# A nanobody against ribosomal protein L38e

The target is 50S ribosomal protein L38e from the TACK group.

Target sequence: MIDRCNEMPQEIKDREEFLKKMEYAEKIIVVRRLPRYIKIKARTKRRLYTIKLYDEKEAEEILKHAKVDVIEY

Starting nanobody, numbered sequentially along the chain: QVQLVESGGGLVQPGGSLRLSCAASRSISGAIEAGWYRQAPGKERESVASHGLLGSTDYADSVKGRFTISRDNAKNTVYLQMNSLKPEDTAVYYCTTRWNARSDDSWGQGTQVTVSS

Predicted structure:
């Protein structure tokens, strides 16, 4: 079994696909690095999924679907 | 569970200002949404203003340019600054917060705002 600490993150570009992964997330993290980007990270049991966005309003619309509390770094 | 306590309501003349405060019993820094709703007698409750986790704001058309929502995470408080008040702003104002999609919205008991000459 592959150690979770060694799993590579998977970037998802499609919003609807990311929302599906977010349903299974145990941890949701948002990272703001504007003007470059905002990343939302969904940590599931198998993998860390990420989506990169450039607009705070779009990021907030995605975060409204979070089923666990959101942590901002 | 979260308790939300509104304050700052009252009687004010048309054109006046009020600042509503909503104190939360829990840290609001992770709340995905905080907002204000209002309900006038005989009317449906309506959204007035909302404040997203990352700072975006939305306002009902009827209050845009007159009301400003903000939150102070250090004080666990959501504010509604209401300027240029009109008689049609008369309502009970409710604070609401939501931490994630699975949790129910938390609601305060409301504070009365009356705009009358």
């Amino acid at each position: 079994m592959i150690d979770r600490c060694n799993e590579m993150p998977q970037e998802i570009k499609d919003r609807e696909e990311f929302l599906k992964k977010m349903e299974y997330a145990e941890k949701i993290i948002v990272v703001r690095r504007l003007p470059r980007y905002i990343k939302i990270k969904a940590r599931t049991k198998r993998r860390l999924y990420t989506i990169k966005l450039y607009d705070e309003k779009e990021a907030e619309e995605i975060l409204k679907h979070a089923k666990v509390d959101v942590i901002e770094y | 569970q979260v308790q939300l306590v509104e304050s700052g309501g009252g009687l004010v003349q048309p054109g006046g200002s009020l600042r509503l405060s909503c104190a939360a019993s829990r840290s609001i820094s992770g709340a995905i949404e905080a907002g204000w709703y209002r309900q006038a007698p005989g009317k449906e409750r309506e959204s007035v203003a909302s404040h997203g986790l990352l700072g975006s704001t939305d306002y009902a058309d009827s209050v845009k340019g007159r009301f400003t929502i903000s939150r102070d995470n250090a004080k666990n408080t959501v504010y509604l600054q209401m300027n240029s008040l009109k008689p049609e702003d008369t309502a009970v104002y409710y604070c609401t917060t939501r931490w994630n999609a699975r949790s129910d919205d938390s609601w305060g008991q409301g504070t009365q705002v009356t705009v009358s000459s």

All structures and binding effects described here are computed predictions, not laboratory measurements.

## CDR1 and CDR3 at the target's loop

The first trial is G30N, and it brings a predicted gain. Binder G30, in CDR1, only grazes target V70, and asparagine lightly touches both V70 and its loop neighbor D69. Binder I32 also begins to pack against V70, while binder S56 loses a hydrogen bond to target E60. The benefit may come from a closer fit of CDR1 to the loop, since the new side chain itself does little. G30N becomes the baseline.

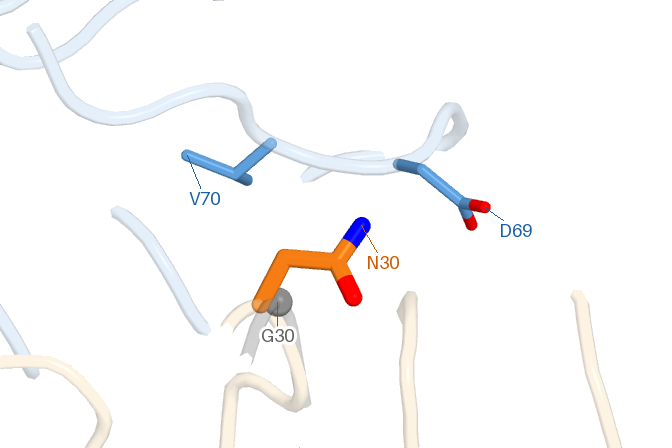
G30N beside target D69 and V70, with the old side chain in gray, the new one in orange and target residues in blue. Only one of the repeated predictions is pictured each time, with dashes for its possible hydrogen bonds; the discussion ignores those that don't recur across predictions.

Next comes N100Y, which ranks worse. In CDR3, binder N100 rests against target K67 and V68 and hydrogen-bonds to D69. Tyrosine keeps the packing but loses the bond, probably because its long, rigid ring cannot put a donor where the short amide does. N100 stays.

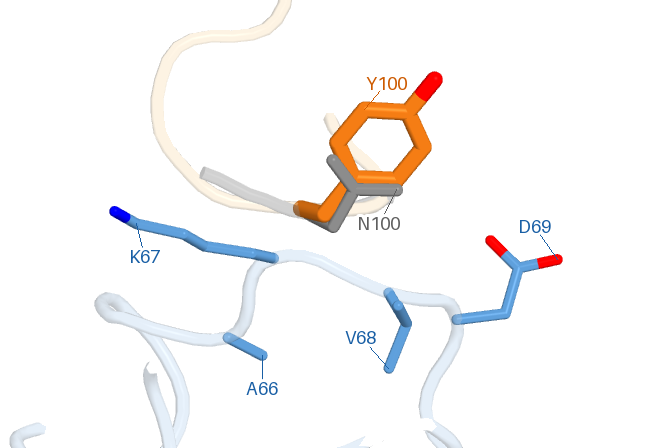
N100Y with target A66, K67, V68 and D69.

## CDR2 along the target's helix

E33Y/G52E gives a large predicted loss. Binder E33 in CDR1 just brushes target K64, and G52 in CDR2 just brushes target E60. The variant has no reliable pose, so there are no new contacts to read. A glutamate at 52 could crowd and repel E60, but the loss of an acid near K64 could also matter. Neither mutation is kept.

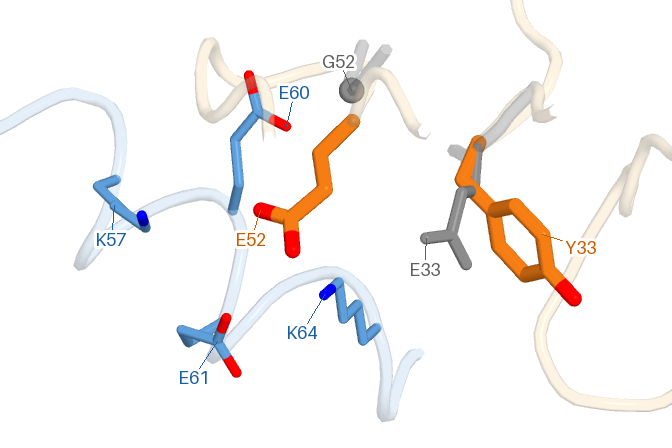
E33Y/G52E laid onto the baseline pose, with target K57, E60, E61 and K64.

L54T/S56D is strongly disfavored by the calculation. Binder L54 fills a pocket between target strand residues V30, R32 and I38 and helix residues E56, E60 and L63, and its backbone hydrogen-bonds to R32 and E60. Binder S56 also lies against E60. The variant cannot be placed with confidence. Threonine may be too short and polar for the pocket, and aspartate brings negative charge up to E60, so either could be responsible. The baseline stands.

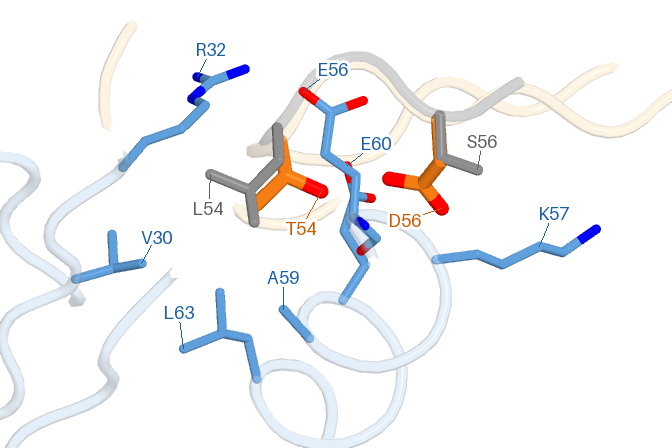
L54T/S56D laid onto the baseline pose, with target V30, R32, E56, K57, A59, E60 and L63.

S56V/S103R is expected to help. Where binder S56 meets only target E60, valine packs against E56, K57 and E60 and keeps the backbone hydrogen bond. These charged residues have nonpolar stems, which a small hydrophobic group can cover. Binder D58 loses its salt bridge to target K57, and position 103 in CDR3 has no steady contact before or after. The contacts point toward valine, though this trial cannot separate the mutations. Both enter the baseline.

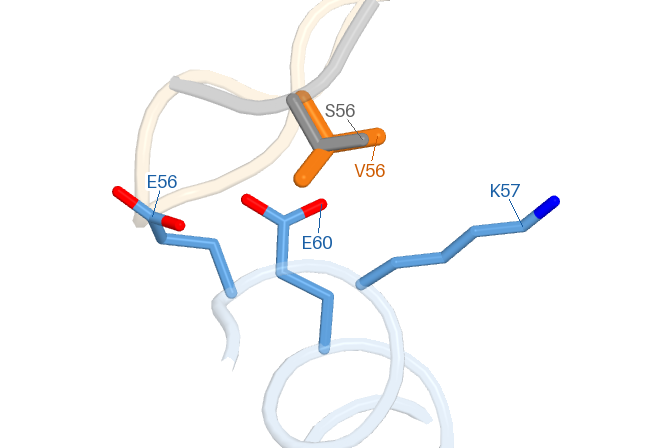
S56V with target E56, K57 and E60.

With V56L/W99L, the design ranks worse. Leucine at 56 touches the same target residues as valine. In CDR3, binder W99 skims target V68, D69 and V70, whereas leucine skims only D69. Elsewhere, binder E33 gains a salt bridge to target K64, but binder R26 loses its salt bridge to target D69, binder I32 leaves target V70, and binder L54 leaves target E56. The interface seems to shift, for reasons that cannot be assigned to one mutation. Both are dropped.

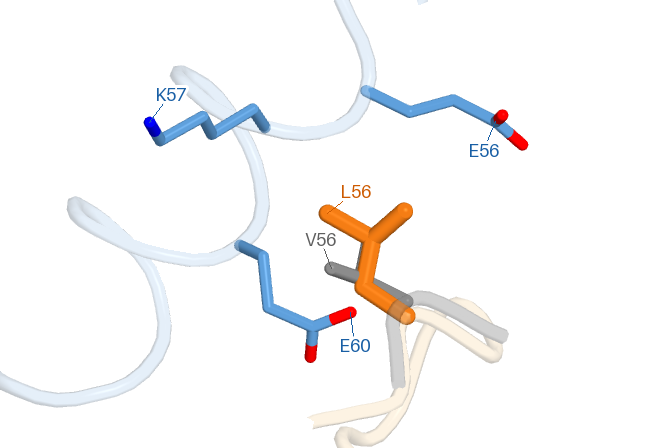
V56L with target E56, K57 and E60.

For G52N/W99R, the result is a large predicted loss. Both original binder residues touch the target only lightly, G52 at E60 and W99 along the loop, yet the variant finds no dependable pose. Light contact need not mean spare room: a glycine can sit where a side chain would not fit. The baseline is unchanged.

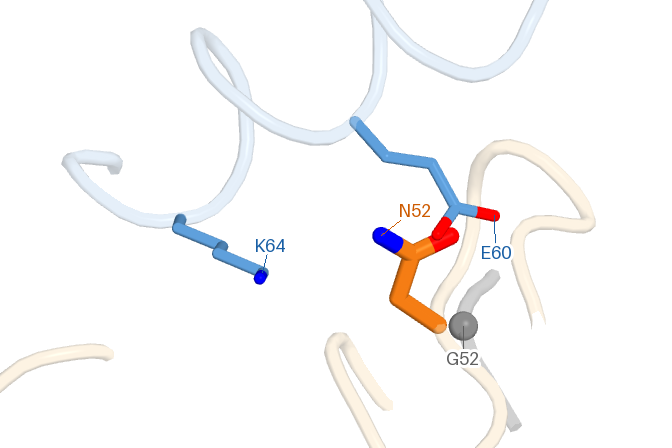
G52N laid onto the baseline pose, with target E60 and K64.

V56T/W99R ranks about the same as the baseline. Threonine, shaped much like valine, keeps the packing on target E56, K57 and E60 and adds a hydrogen bond to E60. Binder R99 forms a salt bridge with target D69. The contacts of binder R26, I32 and L54 that vanish with V56L/W99L vanish here too, so gains and losses may cancel. Since W99R is tolerated here, G52N is the likelier cause of the preceding loss. Neither V56T nor W99R is adopted.

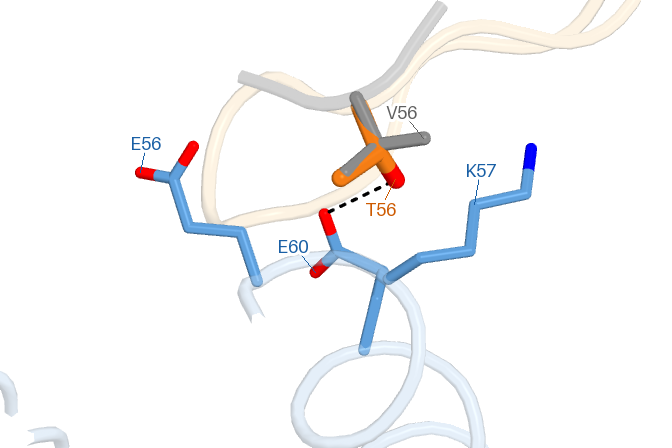
V56T with target E56, K57 and E60.

## The rim of the interface

D58H/D105T is favored by the calculation. Neither binder position, 58 in CDR2 or 105 in CDR3, holds a steady target contact before or after. The change appears at binder R103, which now forms a salt bridge with target D69. Removing nearby negative charge might free that arginine, but this is an inference, and the mutated residues' own contacts do not explain the gain. Both mutations join the baseline.

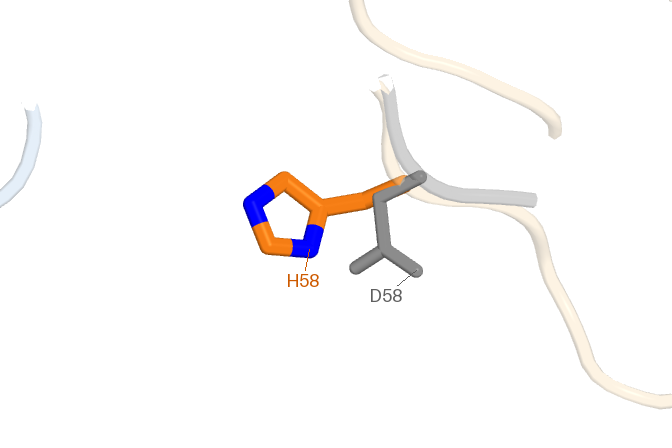
D58H, with no target residue close enough to be drawn.

## The pocket between strands and helix, and its surroundings

I32G/L54I ranks far worse. Binder I32 packs against target K64 and V70, and glycine removes that side chain altogether. Isoleucine at 54 is as hydrophobic as leucine but branches closer to the backbone, which may fit the pocket poorly. No reliable pose emerges to show which matters more, and both mutations are discarded.

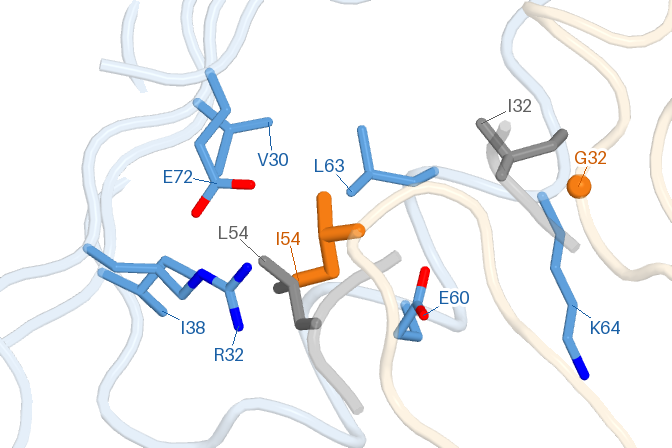
I32G/L54I with target V30, R32, I38, E60, L63, K64 and E72.

G52H/N100W is expected to hurt badly. It puts bulky rings in place of two small binder residues, G52 beside target E60 and N100 at target K67, V68 and D69. The variant's placement is uncertain. Crowding at either site is plausible, as is loss of the bond to D69. The baseline remains.

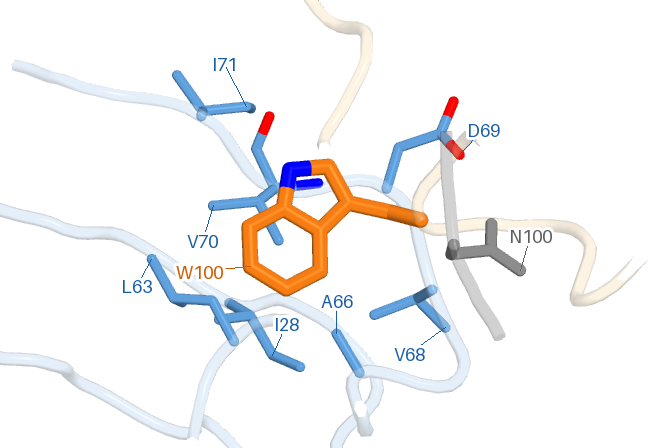
N100W laid onto the baseline pose, with target I28, L63, A66, V68, D69, V70 and I71.

V56S, tried alone, gives a predicted loss. Serine keeps the backbone hydrogen bond to target E60 but gives up valine's packing on E56, K57 and E60. Binder L53 also loses its backbone bond to E60, and a new bond from binder N30 to the backbone of target E72 evidently does not compensate. This reversal isolates position 56 and supports a real role for valine in the earlier gain. V56 is retained.

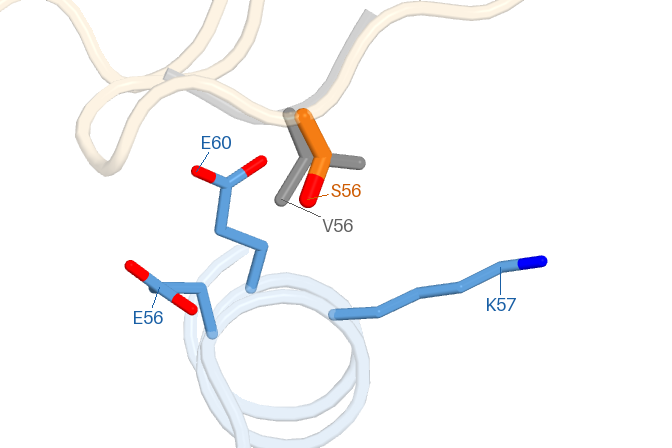
V56S with target E56, K57 and E60.

The calculation strongly disfavors L53K. Binder L53 spans two parts of the target, packing on V70 in the loop while its backbone bonds to E60 in the helix. With lysine, no trustworthy pose is found. A positive charge might look attractive near target E60 and E72, but the side chain's job appears to be covering a nonpolar valine. L53 stays.

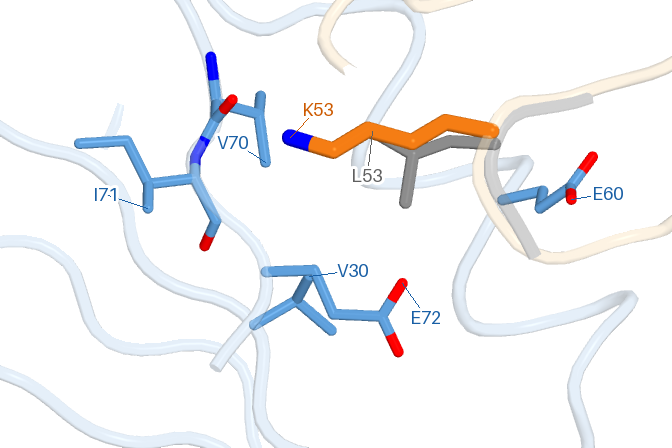
L53K laid onto the baseline pose, with target V30, E60, V70, I71 and E72.

L54F/R102D ranks worse. Phenylalanine keeps leucine's pocket contacts and reaches target A59 as well, but the backbone hydrogen bond to target R32 is lost. In CDR3, aspartate still packs on target K67 and removes the like-charge pairing that binder R102 has with it. However, binder R103 loses its salt bridge to target D69. The lost polar contacts may outweigh the extra packing and charge relief, though neither mutation can be singled out. The pair is set aside.

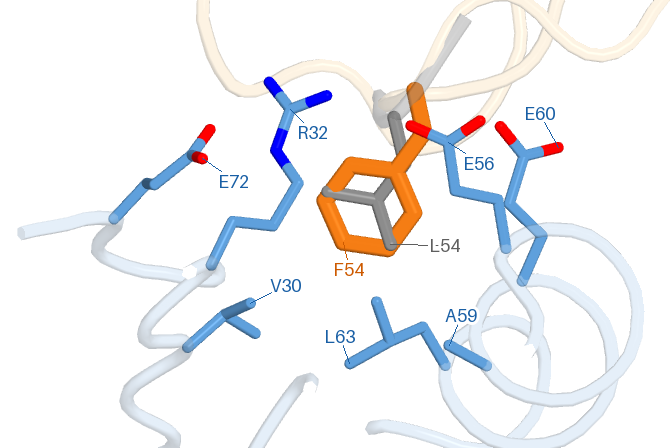
L54F with target V30, R32, E56, A59, E60, L63 and E72.

## Contacts across the helix and loop

N30G/V56S produces a large predicted loss. In this baseline, binder N30 packs against target V70, which glycine hardly reaches. Serine at 56 again gives up the packing on the target helix, although here it adds a hydrogen bond to E60. The loss is greater than with V56S alone, suggesting that N30 contributes in its own right. Both N30 and V56 are kept.

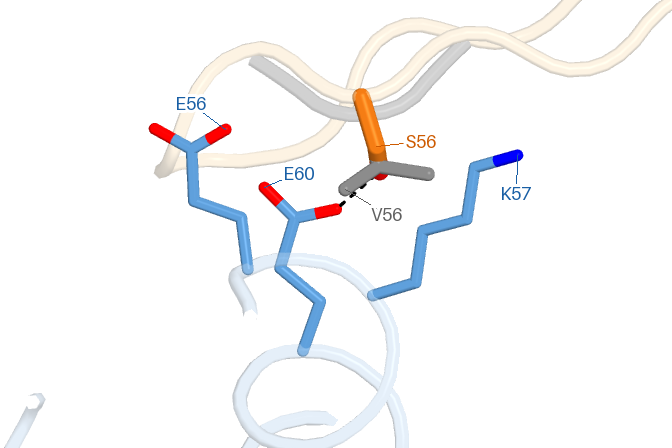
V56S with target E56, K57 and E60.

G52S/L54N is heavily disfavored. It adds a small side chain to the binder beside target E60 and replaces the pocket leucine with a polar amide. The model cannot settle on a pose. Asparagine is probably a poor partner for target V30, I38 and L63, and even serine may be too much at 52, but the effects are not separable. The baseline holds.

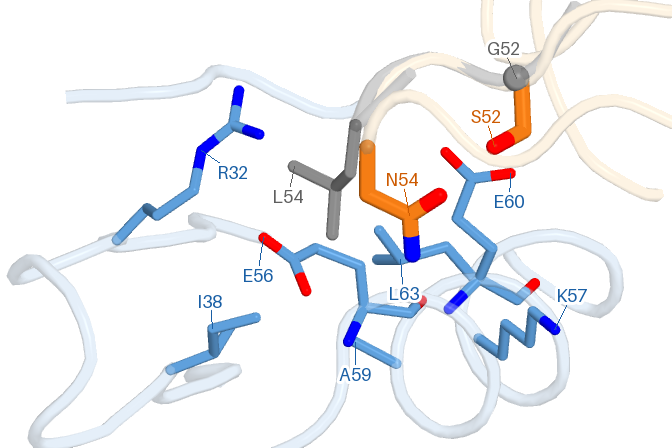
G52S/L54N laid onto the baseline pose, with target R32, I38, E56, K57, A59, E60 and L63.

G52L/N100S ranks far worse. Leucine at 52 packs against target E60, but binder V56 loses its backbone hydrogen bond to that residue, as though the added bulk displaces CDR2. Serine at 100 keeps the contact with target K67 while losing both the packing on V68 and the bond to D69. Either change could contribute, and neither is carried forward.

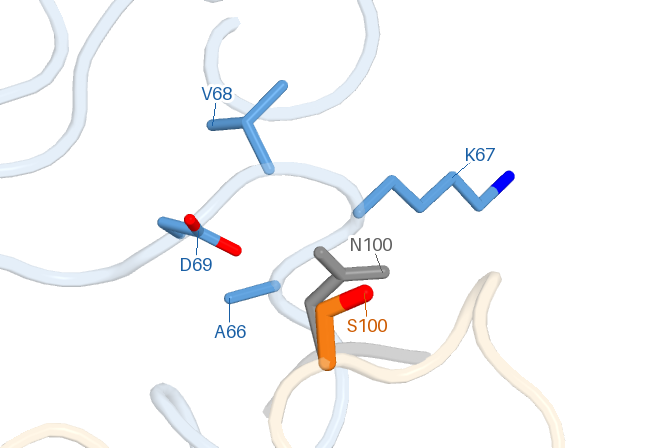
N100S with target A66, K67, V68 and D69.

N100Q is expected to hurt. Glutamine preserves asparagine's packing on target K67 and V68 and its hydrogen bond to D69, yet binder R103 loses its salt bridge to D69. The extra methylene may disturb the arrangement around that aspartate. Keeping a residue's own contacts is thus no guarantee of keeping its neighbors' contacts. N100 remains.

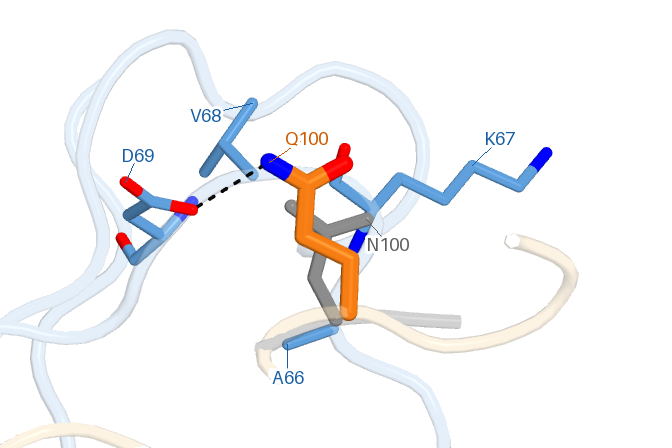
N100Q with target A66, K67, V68 and D69.

## The whole interface

The best design carries G30N/S56V/D58H/S103R/D105T. It ranks far better than the starting nanobody, and its interface is predicted with confidence.

Final sequence: QVQLVESGGGLVQPGGSLRLSCAASRSISNAIEAGWYRQAPGKERESVASHGLLGVTHYADSVKGRFTISRDNAKNTVYLQMNSLKPEDTAVYYCTTRWNARRDTSWGQGTQVTVSS

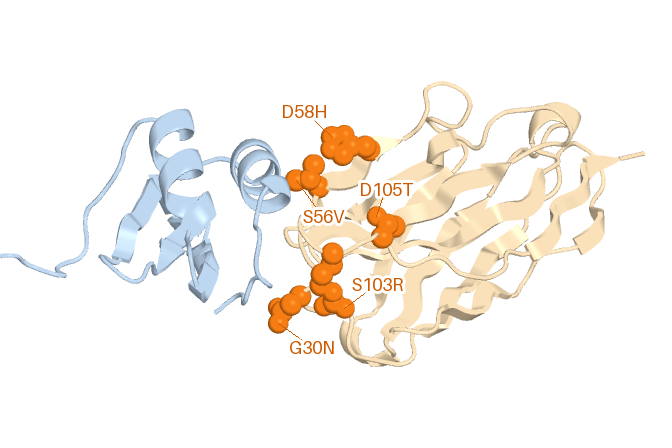
The final complex, with the target in pale blue, the binder in pale orange and side chains that differ from the start as orange spheres.

Along the target helix, the predictions favor a CDR2 whose backbone at positions 53 to 56 hydrogen-bonds to target E60. Binder L54 fills the pocket lined by target V30, R32, I38 and L63, and L53 covers target V70. Position 56 suits a compact, branched side chain: valine is preferred to serine, and threonine may be tolerated. Position 52 appears to need glycine. Every variant altering 52 or 54 ranks lower, although each also carries another mutation.

Along the target loop, the predictions favor binder N30 and I32 against V70, with I32 also on helix residue K64. Binder A101 rests on target H65 and bonds backbone to backbone with A66, though it is never varied. Target D69 is best served by a short amide at binder position 100 and a salt bridge from R103, which appears once D58H/D105T is in place.

The calculations argue against adding a side chain at binder position 52, putting lysine at 53, placing small polar residues in the pocket at 54, or enlarging N100. They also caution against extra packing that comes at the cost of hydrogen bonds to target E60 or R32, or of the polar contacts with D69.